Scientist: The surface this antibody Fv covers on RsfS, the ribosomal silencing factor from a Chloroflexota bacterium, mixes acidic side chains with exposed aromatic ones, drawn from helices, strands and loops. Every structure and outcome we discuss is a model's prediction, not a measurement.
RsfS sequence: MERPRRVKSPRKLPRKAEPQGILDFAHLAIDAVESKKGSAIVLLDVRNLSMFTDYFLICSGESERQIKAIAGGVQEALDTGGLRRLGHEGSAESGWVLLDYGDLMVHIFAPEQRDYYDLEELWKEAPRVVTIQ
Starting Fv, HC then LC: VH: EVQLVESGGGLVQPGGSLRLSCAASGYTISSFAMNWVRQAPGKGLEWVGMILLVYGLIRYNQKFKDRFTISVDKSKNTLYLQMNSLRAEDTAVYYCAREDDEIMSPAWGYWGQGTLVTVSS VL: DIQMTQSPSSLSASVGDRVTITCRASKTVSKSLAWYQQKPGKAPKLLIYSASSLYSGVPSRFSGSGSGTDFTLTISSLQPEDFATYYCQQLKSSPTTFGQGTKVEIK

Computed backbone of the complex, before any changes:
């Protein structure tokens, strides 16, 4: 079942520098991934390919512990920025975590899982907004 | 405990259709990548395809894409393989299989017992 | 598609022997390789994942090694219950593919 579009909500608390749209939230998530030493970061623009989300952020963690840290860091950064999480799938133990923020989907993979599922090939027509090794 | 039980195999004539089922218990089937694999008599294993419903991911071995369809019924916690335009070469035991979510690998730790499909006039 | 080639196709060995089975990929699969054991009339059982990691409940006499294109499954001391066919599987790229199998017979 595909999830509904995110309903806009009042911000809980303003930040010193507030995010100004889903791309600003995507960059906050990227910063969080990097702060937890996540790697192979790709941000895909799927606005012309998906009816239910605007961006996929895909990144890698090398261990269960690192994947948990990346997921926690992303959740903290986006919550502080005022973007509510709508869902969570998978687990660090399985090597694939999906954090659903409505207009942004964050995929955190172990490398073997990432190669096997190869979401980037599935969405190969999507422009790559960010690529960080 | 995770269990997978295939059913729906049997004898079918060439050109016919058959739907296989894989009933899952011990977990929510839509949250895991579910695979179909077949094994012709005396032969090795051949991947048919996979579905991971919550991510909207479906992949087929291109050999079967036009004739076979993989689906999930969440309310029955059941994976299906719809096979059309069957040929003698489709005679095989069909297994469903799932990754183990406690290892950081897509390798398949859970398998059903298999169901035999025989395509013969 | 990545072709997986196993060697030998079959072998016979005595209880206690060291048995080595090889698997070669037509392109690099890094460490994305699994080994399965299959007994007649039964589904395969996972033995080794990620080329060298032992799956839970598998006896320690089984081990895997290799990376890239060349992989080995070793049974350090063959037991009567190890009579089976063994398959490798690459999990690097779609479609996932299997070796043709190696039948191990106990004398």
């Amino acid at each position: 079942m595909e999830r509904p579009r995110r309903v806009k909500s009042p911000r809980k608390l303003p930040r010193k520098a507030e995010p100004q749209g889903i791309l600003d939230f995507a960059h906050l998530a990227i910063d969080a991934v990097e702060s937890k030493k996540g790697s192979a970061i790709v941000l895909l623009d799927v606005r012309n390919l998906s009816m239910f989300t605007d961006y996929f952020l895909i990144c890698s963690g090398e261990s269960e512990r690192q994947i948990k840290a990346i997921a926690g860091g992303v959740q903290e950064a986006l919550d502080t920025g005022g973007l509510r999480r709508l869902g969570h799938e998978g687990s660090a133990e399985s090597g694939w975590v999906l954090l659903d923020y409505g207009d942004l989907m964050v995929h955190i993979f172990a490398p073997e899982q990432r190669d096997y599922y190869d979401l980037e090939e599935l969405w190969k027509e999507a422009p790559r907004v960010v690529t960080i090794q | 405990e995770v269990q997978l039980v295939e059913s729906g195999g049997g004898l079918v004539q060439p050109g016919g259709s058959l739907r296989l089922s894989c009933a899952a218990s011990g977990y929510t089937i839509s949250s895991f990548a579910m695979n179909w694999v077949r094994q012709a008599p005396g032969k090795g294993l051949e991947w048919v395809g996979m579905i991971l419903l919550v991510y909207g991911l479906i992949r087929y071995n291109q050999k079967f894409k036009d004739r076979f369809t993989i689906s999930v019924d969440k309310s029955k916690n059941t994976l299906y393989l719809q096979m059309n335009s069957l040929r003698a070469e489709d005679t095989a035991v069909y297994y469903c299989a799932r990754e183990d979510d406690e290892i950081m690998s897509p390798a398949w730790g859970y398998w059903g017992q298999g169901t035999l499909v025989t395509v013969s006039s | 598609d990545i072709q997986m080639t196993q060697s030998p196709s079959s072998l016979s060995a005595s209880v206690g022997d060291r048995v080595t089975i090889t698997c070669r990929a037509s392109k690099t699969v890094s460490k994305s390789l699994a080994w399965y054991q299959q007994k007649p009339g039964k589904a395969p059982k996972l033995l080794i994942y990620s080329a060298s990691s032992l799956y839970s409940g598998v006896p320690s006499r089984f081990s895997g090694s290799g990376s890239g294109t060349d992989f080995t499954l070793t049974i350090s001391s063959l037991q009567p219950e190890d009579f089976a066919t063994y398959y490798c599987q690459q999990l690097k790229s779609s479609p996932t593919t299997f070796g043709q199998g190696t039948k191990v017979e106990i004398k």
Residues are counted straight along each chain. What holds the starting design in place?

Colleague: In the model, HC Leu52 and Tyr55 cover RsfS Trp96, and Tyr55 also reaches Leu98. HC Ala33 and Met50 lie against Tyr117, Leu57 touches Leu119, and Arg59 hydrogen-bonds to the backbone of Tyr117 and Asp118. From CDR-H3, Glu99 hydrogen-bonds with Gln113 and Tyr117, Met104 nestles among Ser63, Glu64, Gly95 and Ala110, and Pro106 meets Glu112, Gln113 and Tyr116. On the LC side, Leu91 touches Tyr116, Lys92 forms a salt bridge with Asp115, and Ser50 hydrogen-bonds to Glu112. This is the first current lead.

Scientist: Take HC Y55F in CDR-H2 with HC D101T in CDR-H3. What happens?

Colleague: The modelled interaction stays about as strong, so the current lead remains. Phe55 covers RsfS Trp96 and Leu98 just as Tyr55 does. The backbone hydrogen bonds between residue 101 and Ser94 persist, and Thr101 also touches Ser94. The tyrosine hydroxyl probably matters little against such nonpolar neighbours.

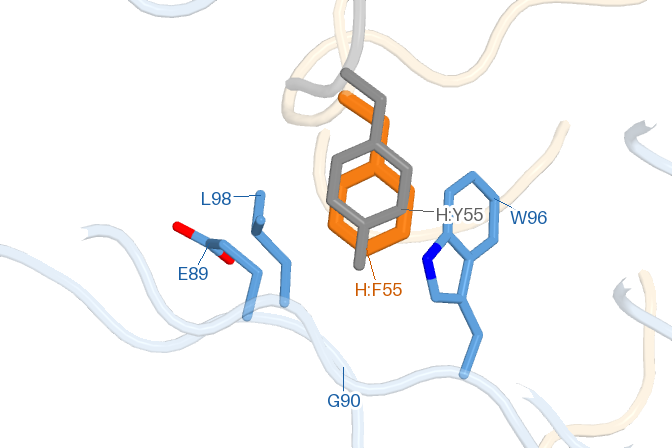
HC Y55F, with the old side chain in gray, the new one in orange and RsfS Glu89, Gly90, Trp96 and Leu98 in blue. Each close-up shows one of several predicted models, with close polar atoms joined by dashes; a bond that most other predictions lack is treated as absent in the text.

Scientist: Next, HC E99L and HC I103Y, both in CDR-H3?

Colleague: This variant is predicted to bind much more weakly, and the current lead stays. Glu99 hydrogen-bonds with RsfS Gln113 and Tyr117, while Ile103 only grazes Glu93 and Ser94. The model finds no trustworthy placement for the variant, so there are no new contacts to compare. Leucine's side chain cannot hydrogen-bond, which may explain part of the loss, but Tyr103's share is unknown.

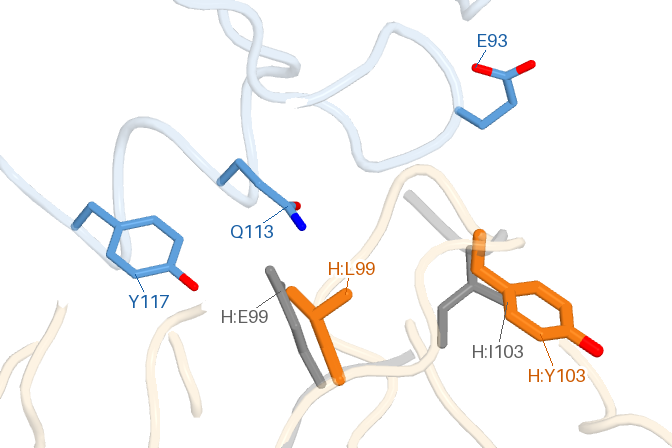
HC E99L and I103Y, laid onto the earlier design's pose, near RsfS Glu93, Gln113 and Tyr117.

Scientist: And HC S31Y in CDR-H1 with HC Y55K in CDR-H2?

Colleague: The pair is expected to reduce affinity sharply; the current lead holds. Ser31 has only a glancing contact with RsfS Glu89, whereas Tyr55 covers Trp96 and Leu98. The variant's pose is too uncertain to read. A charged lysine is likely a poor substitute for an aromatic ring beside those nonpolar residues, though Tyr31 could also contribute.

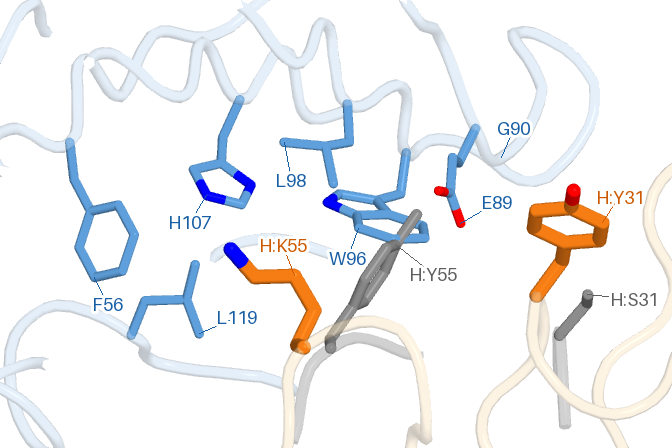
HC S31Y and Y55K near RsfS Glu89, Trp96, Leu98 and Leu119.

Scientist: What about HC L57F in CDR-H2 with HC D101N in CDR-H3?

Colleague: The modelled interaction gets far weaker, leaving the current lead in place. Leu57 touches RsfS Leu119, and Asp101 pairs with Ser94 through backbone atoms alone. With no dependable pose for the variant, the contacts don't explain the drop or show which mutation causes it.

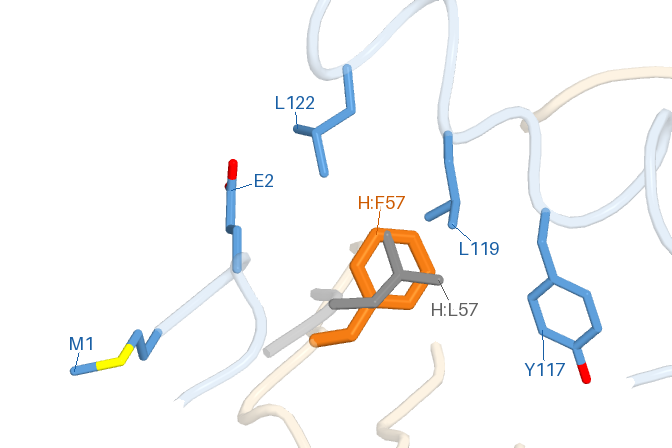
HC L57F near RsfS Met1, Glu2, Tyr117, Leu119 and Leu122.

Scientist: Now HC M50V and HC L52D, both in CDR-H2?

Colleague: Much weaker binding is predicted, so the current lead is kept. Met50 lies against RsfS Tyr117 and Leu52 against Trp96, but the model cannot settle where the variant sits. Putting a negative charge where leucine meets Trp96 is a plausible cause, though Val50 may share the blame.

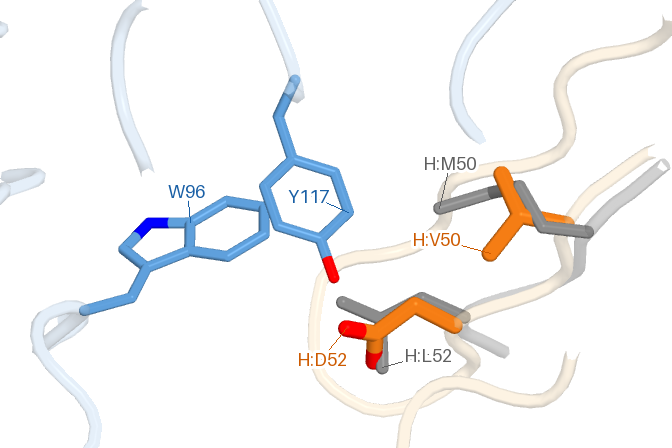
HC M50V and L52D near RsfS Trp96 and Tyr117.

Scientist: HC Y55V with HC R59Y, again in CDR-H2?

Colleague: This one is predicted to bind more weakly, a plain loss rather than a large one, and the current lead stays. Val55 still touches RsfS Trp96 but loses Leu98. Tyr59 keeps a hydrogen bond to the backbone of Tyr117, loses the one to Asp118, and gains contact with Pro4. HC Gly56 and Ile58 form new backbone hydrogen bonds with Val7 and Arg5, while LC Lys92 no longer lies against Asp115. Valine's smaller surface may be part of the cost.

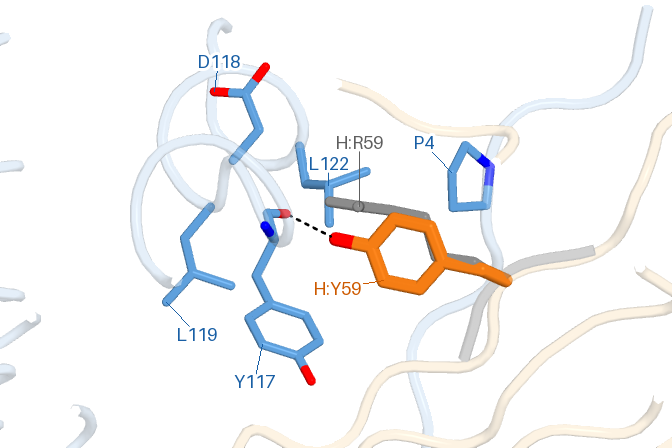
HC R59Y, with the old binder laid onto the new pose, near RsfS Pro4, Tyr117, Asp118, Leu119 and Leu122.

Scientist: HC M50I in CDR-H2 and HC P106I in CDR-H3?

Colleague: Affinity is expected to fall steeply, and the current lead is unchanged. Met50 touches RsfS Tyr117; Pro106 touches Glu112, Gln113 and Tyr116. Both replacements are nonpolar too, so lost greasiness is not an obvious reason. The variant has no reliable pose, and the contacts leave the result unexplained.

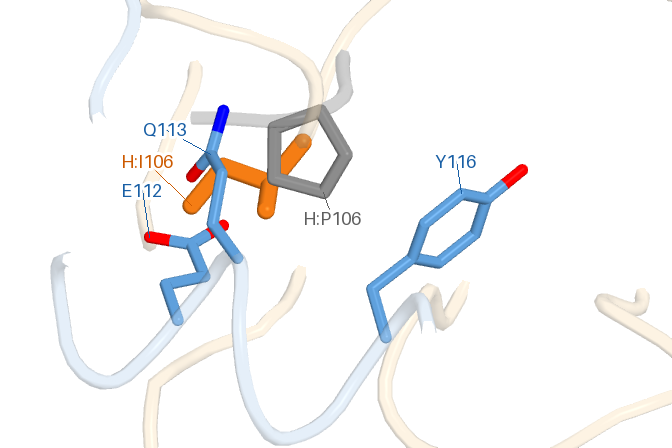
HC P106I, laid onto the earlier design's pose, near RsfS Glu112, Gln113 and Tyr116.

Scientist: HC Y55F comes back, this time with LC S94M in CDR-L3. The outcome?

Colleague: The variant is predicted to bind more tightly and becomes the current lead. Phe55 now reaches RsfS Glu89 and Gly90 as well as Trp96 and Leu98. LC Ser94 has no steady contact, whereas Met94 rests on Tyr116 and Tyr117. HC Leu57 gains Trp96, and LC Thr96 gains Tyr116. There are costs: HC Ala33 loses Tyr117, and Arg59 gives up its backbone hydrogen bonds but gains Leu122. Since Y55F beside D101T changes little, the larger nonpolar side chain at LC 94 is a likely contributor, though not an isolated one.

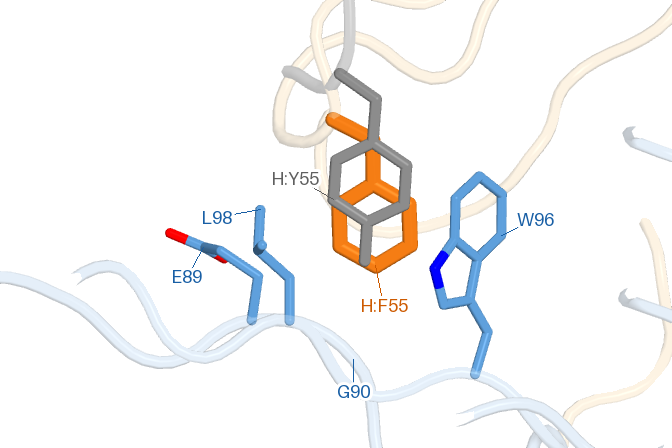
HC Y55F near RsfS Glu89, Gly90, Trp96 and Leu98.

Scientist: On that background, HC D101T with HC S105N, both in CDR-H3?

Colleague: The modelled interaction becomes much weaker; the current lead stands. Ser105 hydrogen-bonds to RsfS Glu112, and its backbone does so to Gln113. Asn105 keeps only faint contact there. Thr101 makes a backbone hydrogen bond to Ser91, but HC Arg59 loses Leu122, Met104 loses Ser63 and Pro106 loses Glu112. D101T is tolerated beside Y55F in the starting background, so suspicion leans towards S105N, without proof.

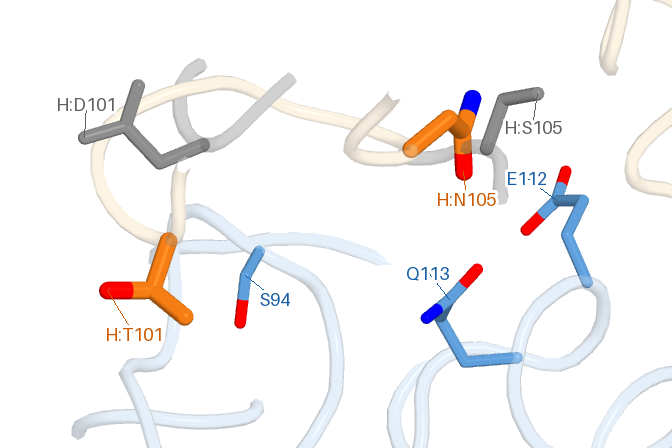
HC D101T and S105N near RsfS Ser94, Glu112 and Gln113.

Scientist: HC P106L in CDR-H3 with LC L91M in CDR-L3?

Colleague: A large loss of affinity is expected, and the current lead remains. Leu106 keeps RsfS Glu112 but loses Tyr116, while LC Met91 still touches Tyr116 as Leu91 does. Elsewhere, HC Val54 loses Glu89, Arg59 loses Leu122, and Ser105 loses its hydrogen bond to Glu112. The weakened CDR-H3 contacts fit the result, but the two mutations are not separated.

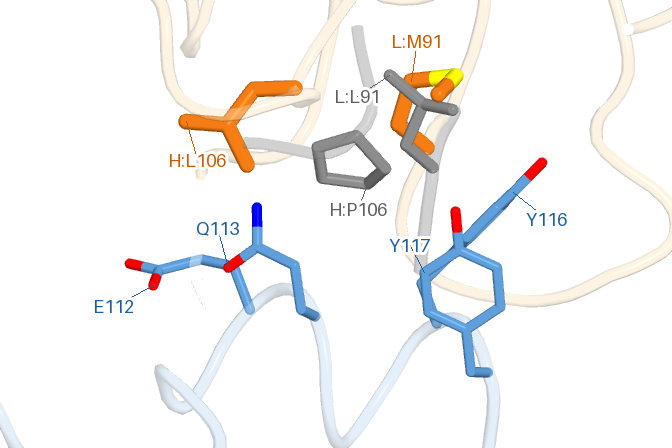
HC P106L and LC L91M near RsfS Glu112, Gln113, Tyr116 and Tyr117.

Scientist: HC L57I in CDR-H2 and LC S30K in CDR-L1?

Colleague: The modelled interaction gets stronger, so this variant is the new current lead. Ile57 keeps RsfS Trp96 but loses Tyr117. LC Ser30 has no steady contact, while Lys30 forms a salt bridge with Asp115. In exchange, LC Lys92 loses its own salt bridge there, HC Ser105 loses its hydrogen bond to Glu112, and Pro106 loses contact with Glu112. Opposite charges make Lys30 a sensible fit for Asp115, but Ile57 may also help.

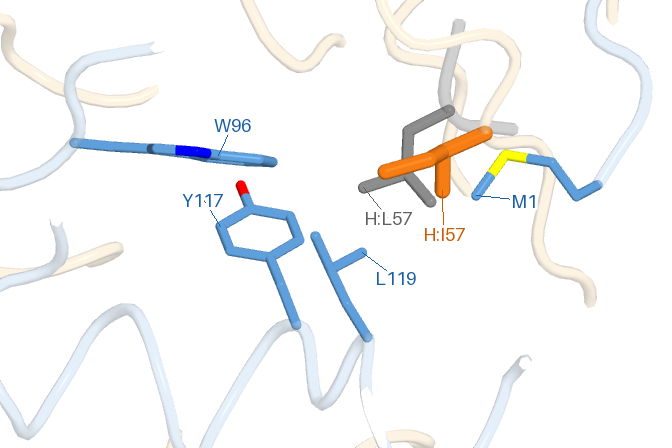
HC L57I near RsfS Met1, Trp96, Tyr117 and Leu119.

Scientist: From there, HC E99D and HC E102T, both in CDR-H3?

Colleague: Much weaker binding is predicted, and the current lead stays. Glu99 both hydrogen-bonds with RsfS Tyr117 and lies against it; Glu102 merely brushes Glu93. No variant pose is clear enough to interpret. Aspartate keeps the charge but is shorter, so reach may matter at 99, with Thr102's effect unresolved.

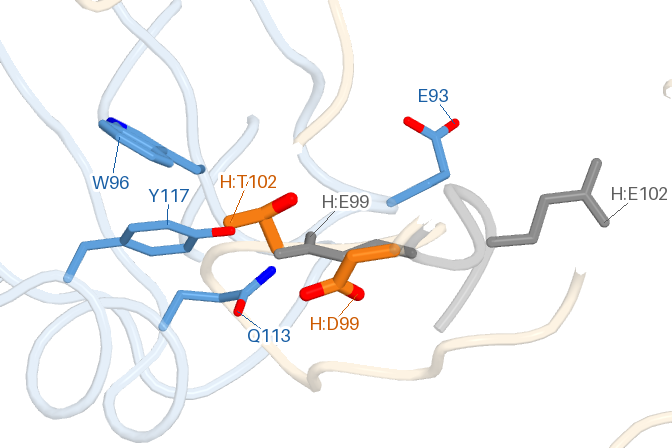
HC E99D and E102T, laid onto the earlier design's pose, near RsfS Glu93, Trp96, Gln113 and Tyr117.

Scientist: HC M50I again, now with HC P106L?

Colleague: The pair is expected to reduce affinity greatly, so the current lead is retained. Met50 touches RsfS Tyr117, and Pro106 touches Gln113 and Tyr116. The new pose is unreliable, and since all these side chains are nonpolar, the contacts give no clear reason.

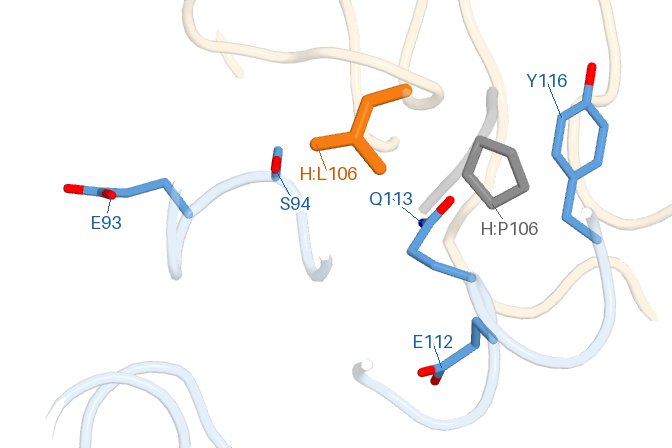
HC P106L near RsfS Glu93, Ser94, Glu112, Gln113 and Tyr116.

Scientist: HC L52S in CDR-H2 with HC I103D in CDR-H3?

Colleague: The modelled interaction weakens severely; the current lead stays put. Leu52 covers RsfS Trp96, and Ile103 lightly touches Glu93 and Ser94. The variant cannot be placed with confidence. Serine offers Trp96 a smaller, more polar partner, a possible reason, though Asp103 may matter as well.

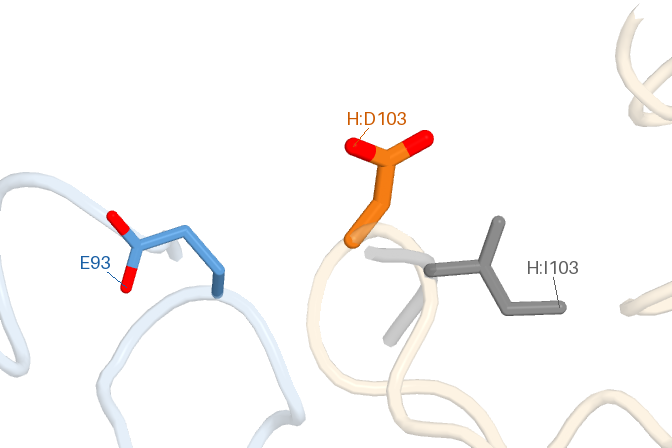
HC I103D, laid onto the earlier design's pose, near RsfS Glu93.

Scientist: And HC I103D with LC S93L in CDR-L3?

Colleague: This variant, too, is predicted to bind much more weakly, so the current lead is not replaced. Ile103 has only light contact with RsfS Glu93 and Ser94, and LC Ser93 only light contact with Tyr116. Again no pose is dependable. Asp103 would bring a negative charge near Glu93, a possible penalty, but that cannot account for the loss seen with I103Y.

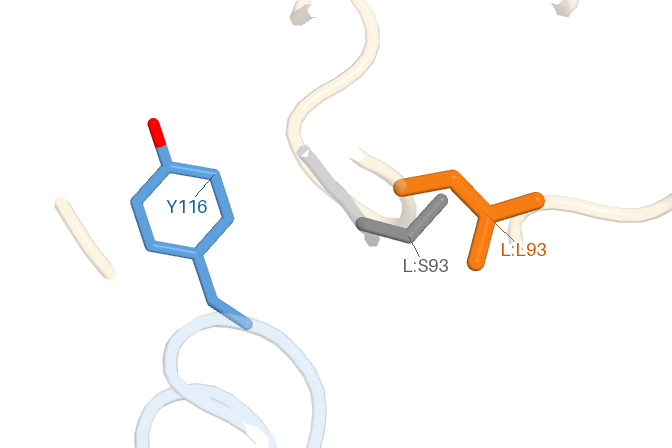
LC S93L, laid onto the earlier design's pose, near RsfS Tyr116.

Scientist: That is the last variant. Which design stands?

Colleague: The one carrying HC Y55F and L57I with LC S30K and S94M. It is predicted to bind far more tightly than the starting design.
Final Fv, HC then LC: VH: EVQLVESGGGLVQPGGSLRLSCAASGYTISSFAMNWVRQAPGKGLEWVGMILLVFGIIRYNQKFKDRFTISVDKSKNTLYLQMNSLRAEDTAVYYCAREDDEIMSPAWGYWGQGTLVTVSS VL: DIQMTQSPSSLSASVGDRVTITCRASKTVKKSLAWYQQKPGKAPKLLIYSASSLYSGVPSRFSGSGSGTDFTLTISSLQPEDFATYYCQQLKSMPTTFGQGTKVEIK

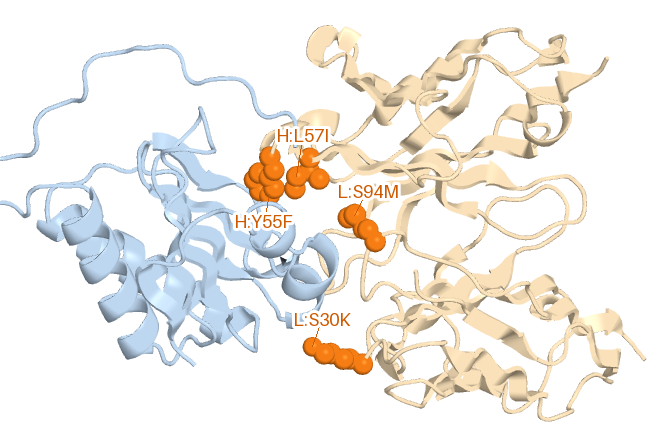
The whole final complex, with RsfS in pale blue, the binder in pale orange and the side chains that differ from the start as orange spheres.

Scientist: So what does this target want from a binder?

Colleague: The predictions favor a nonpolar CDR-H2 over RsfS Trp96 and Leu98: an aromatic side chain at HC 55, leucine at 52, and leucine or isoleucine at 57. Valine or lysine at 55, aspartate or serine at 52, and phenylalanine at 57 all appear in losing pairs. Around Tyr116 and Tyr117, they favor keeping HC Met50, Glu99 and Pro106, with nonpolar LC Leu91 and Met94 alongside. Near Asp115, positive charge fits, from LC Lys30 and Lys92, while LC Ser50 offers Glu112 a hydrogen bond.

What to avoid is less certain, because every mutation comes in a pair. Still, each replacement tried at HC 50, 99, 103 and 106 sits in a much weaker variant, even when the new side chain is similar. HC Ser105 also looks worth keeping. Ile103 is a caution: light contact in the model does not mean a position is free to change.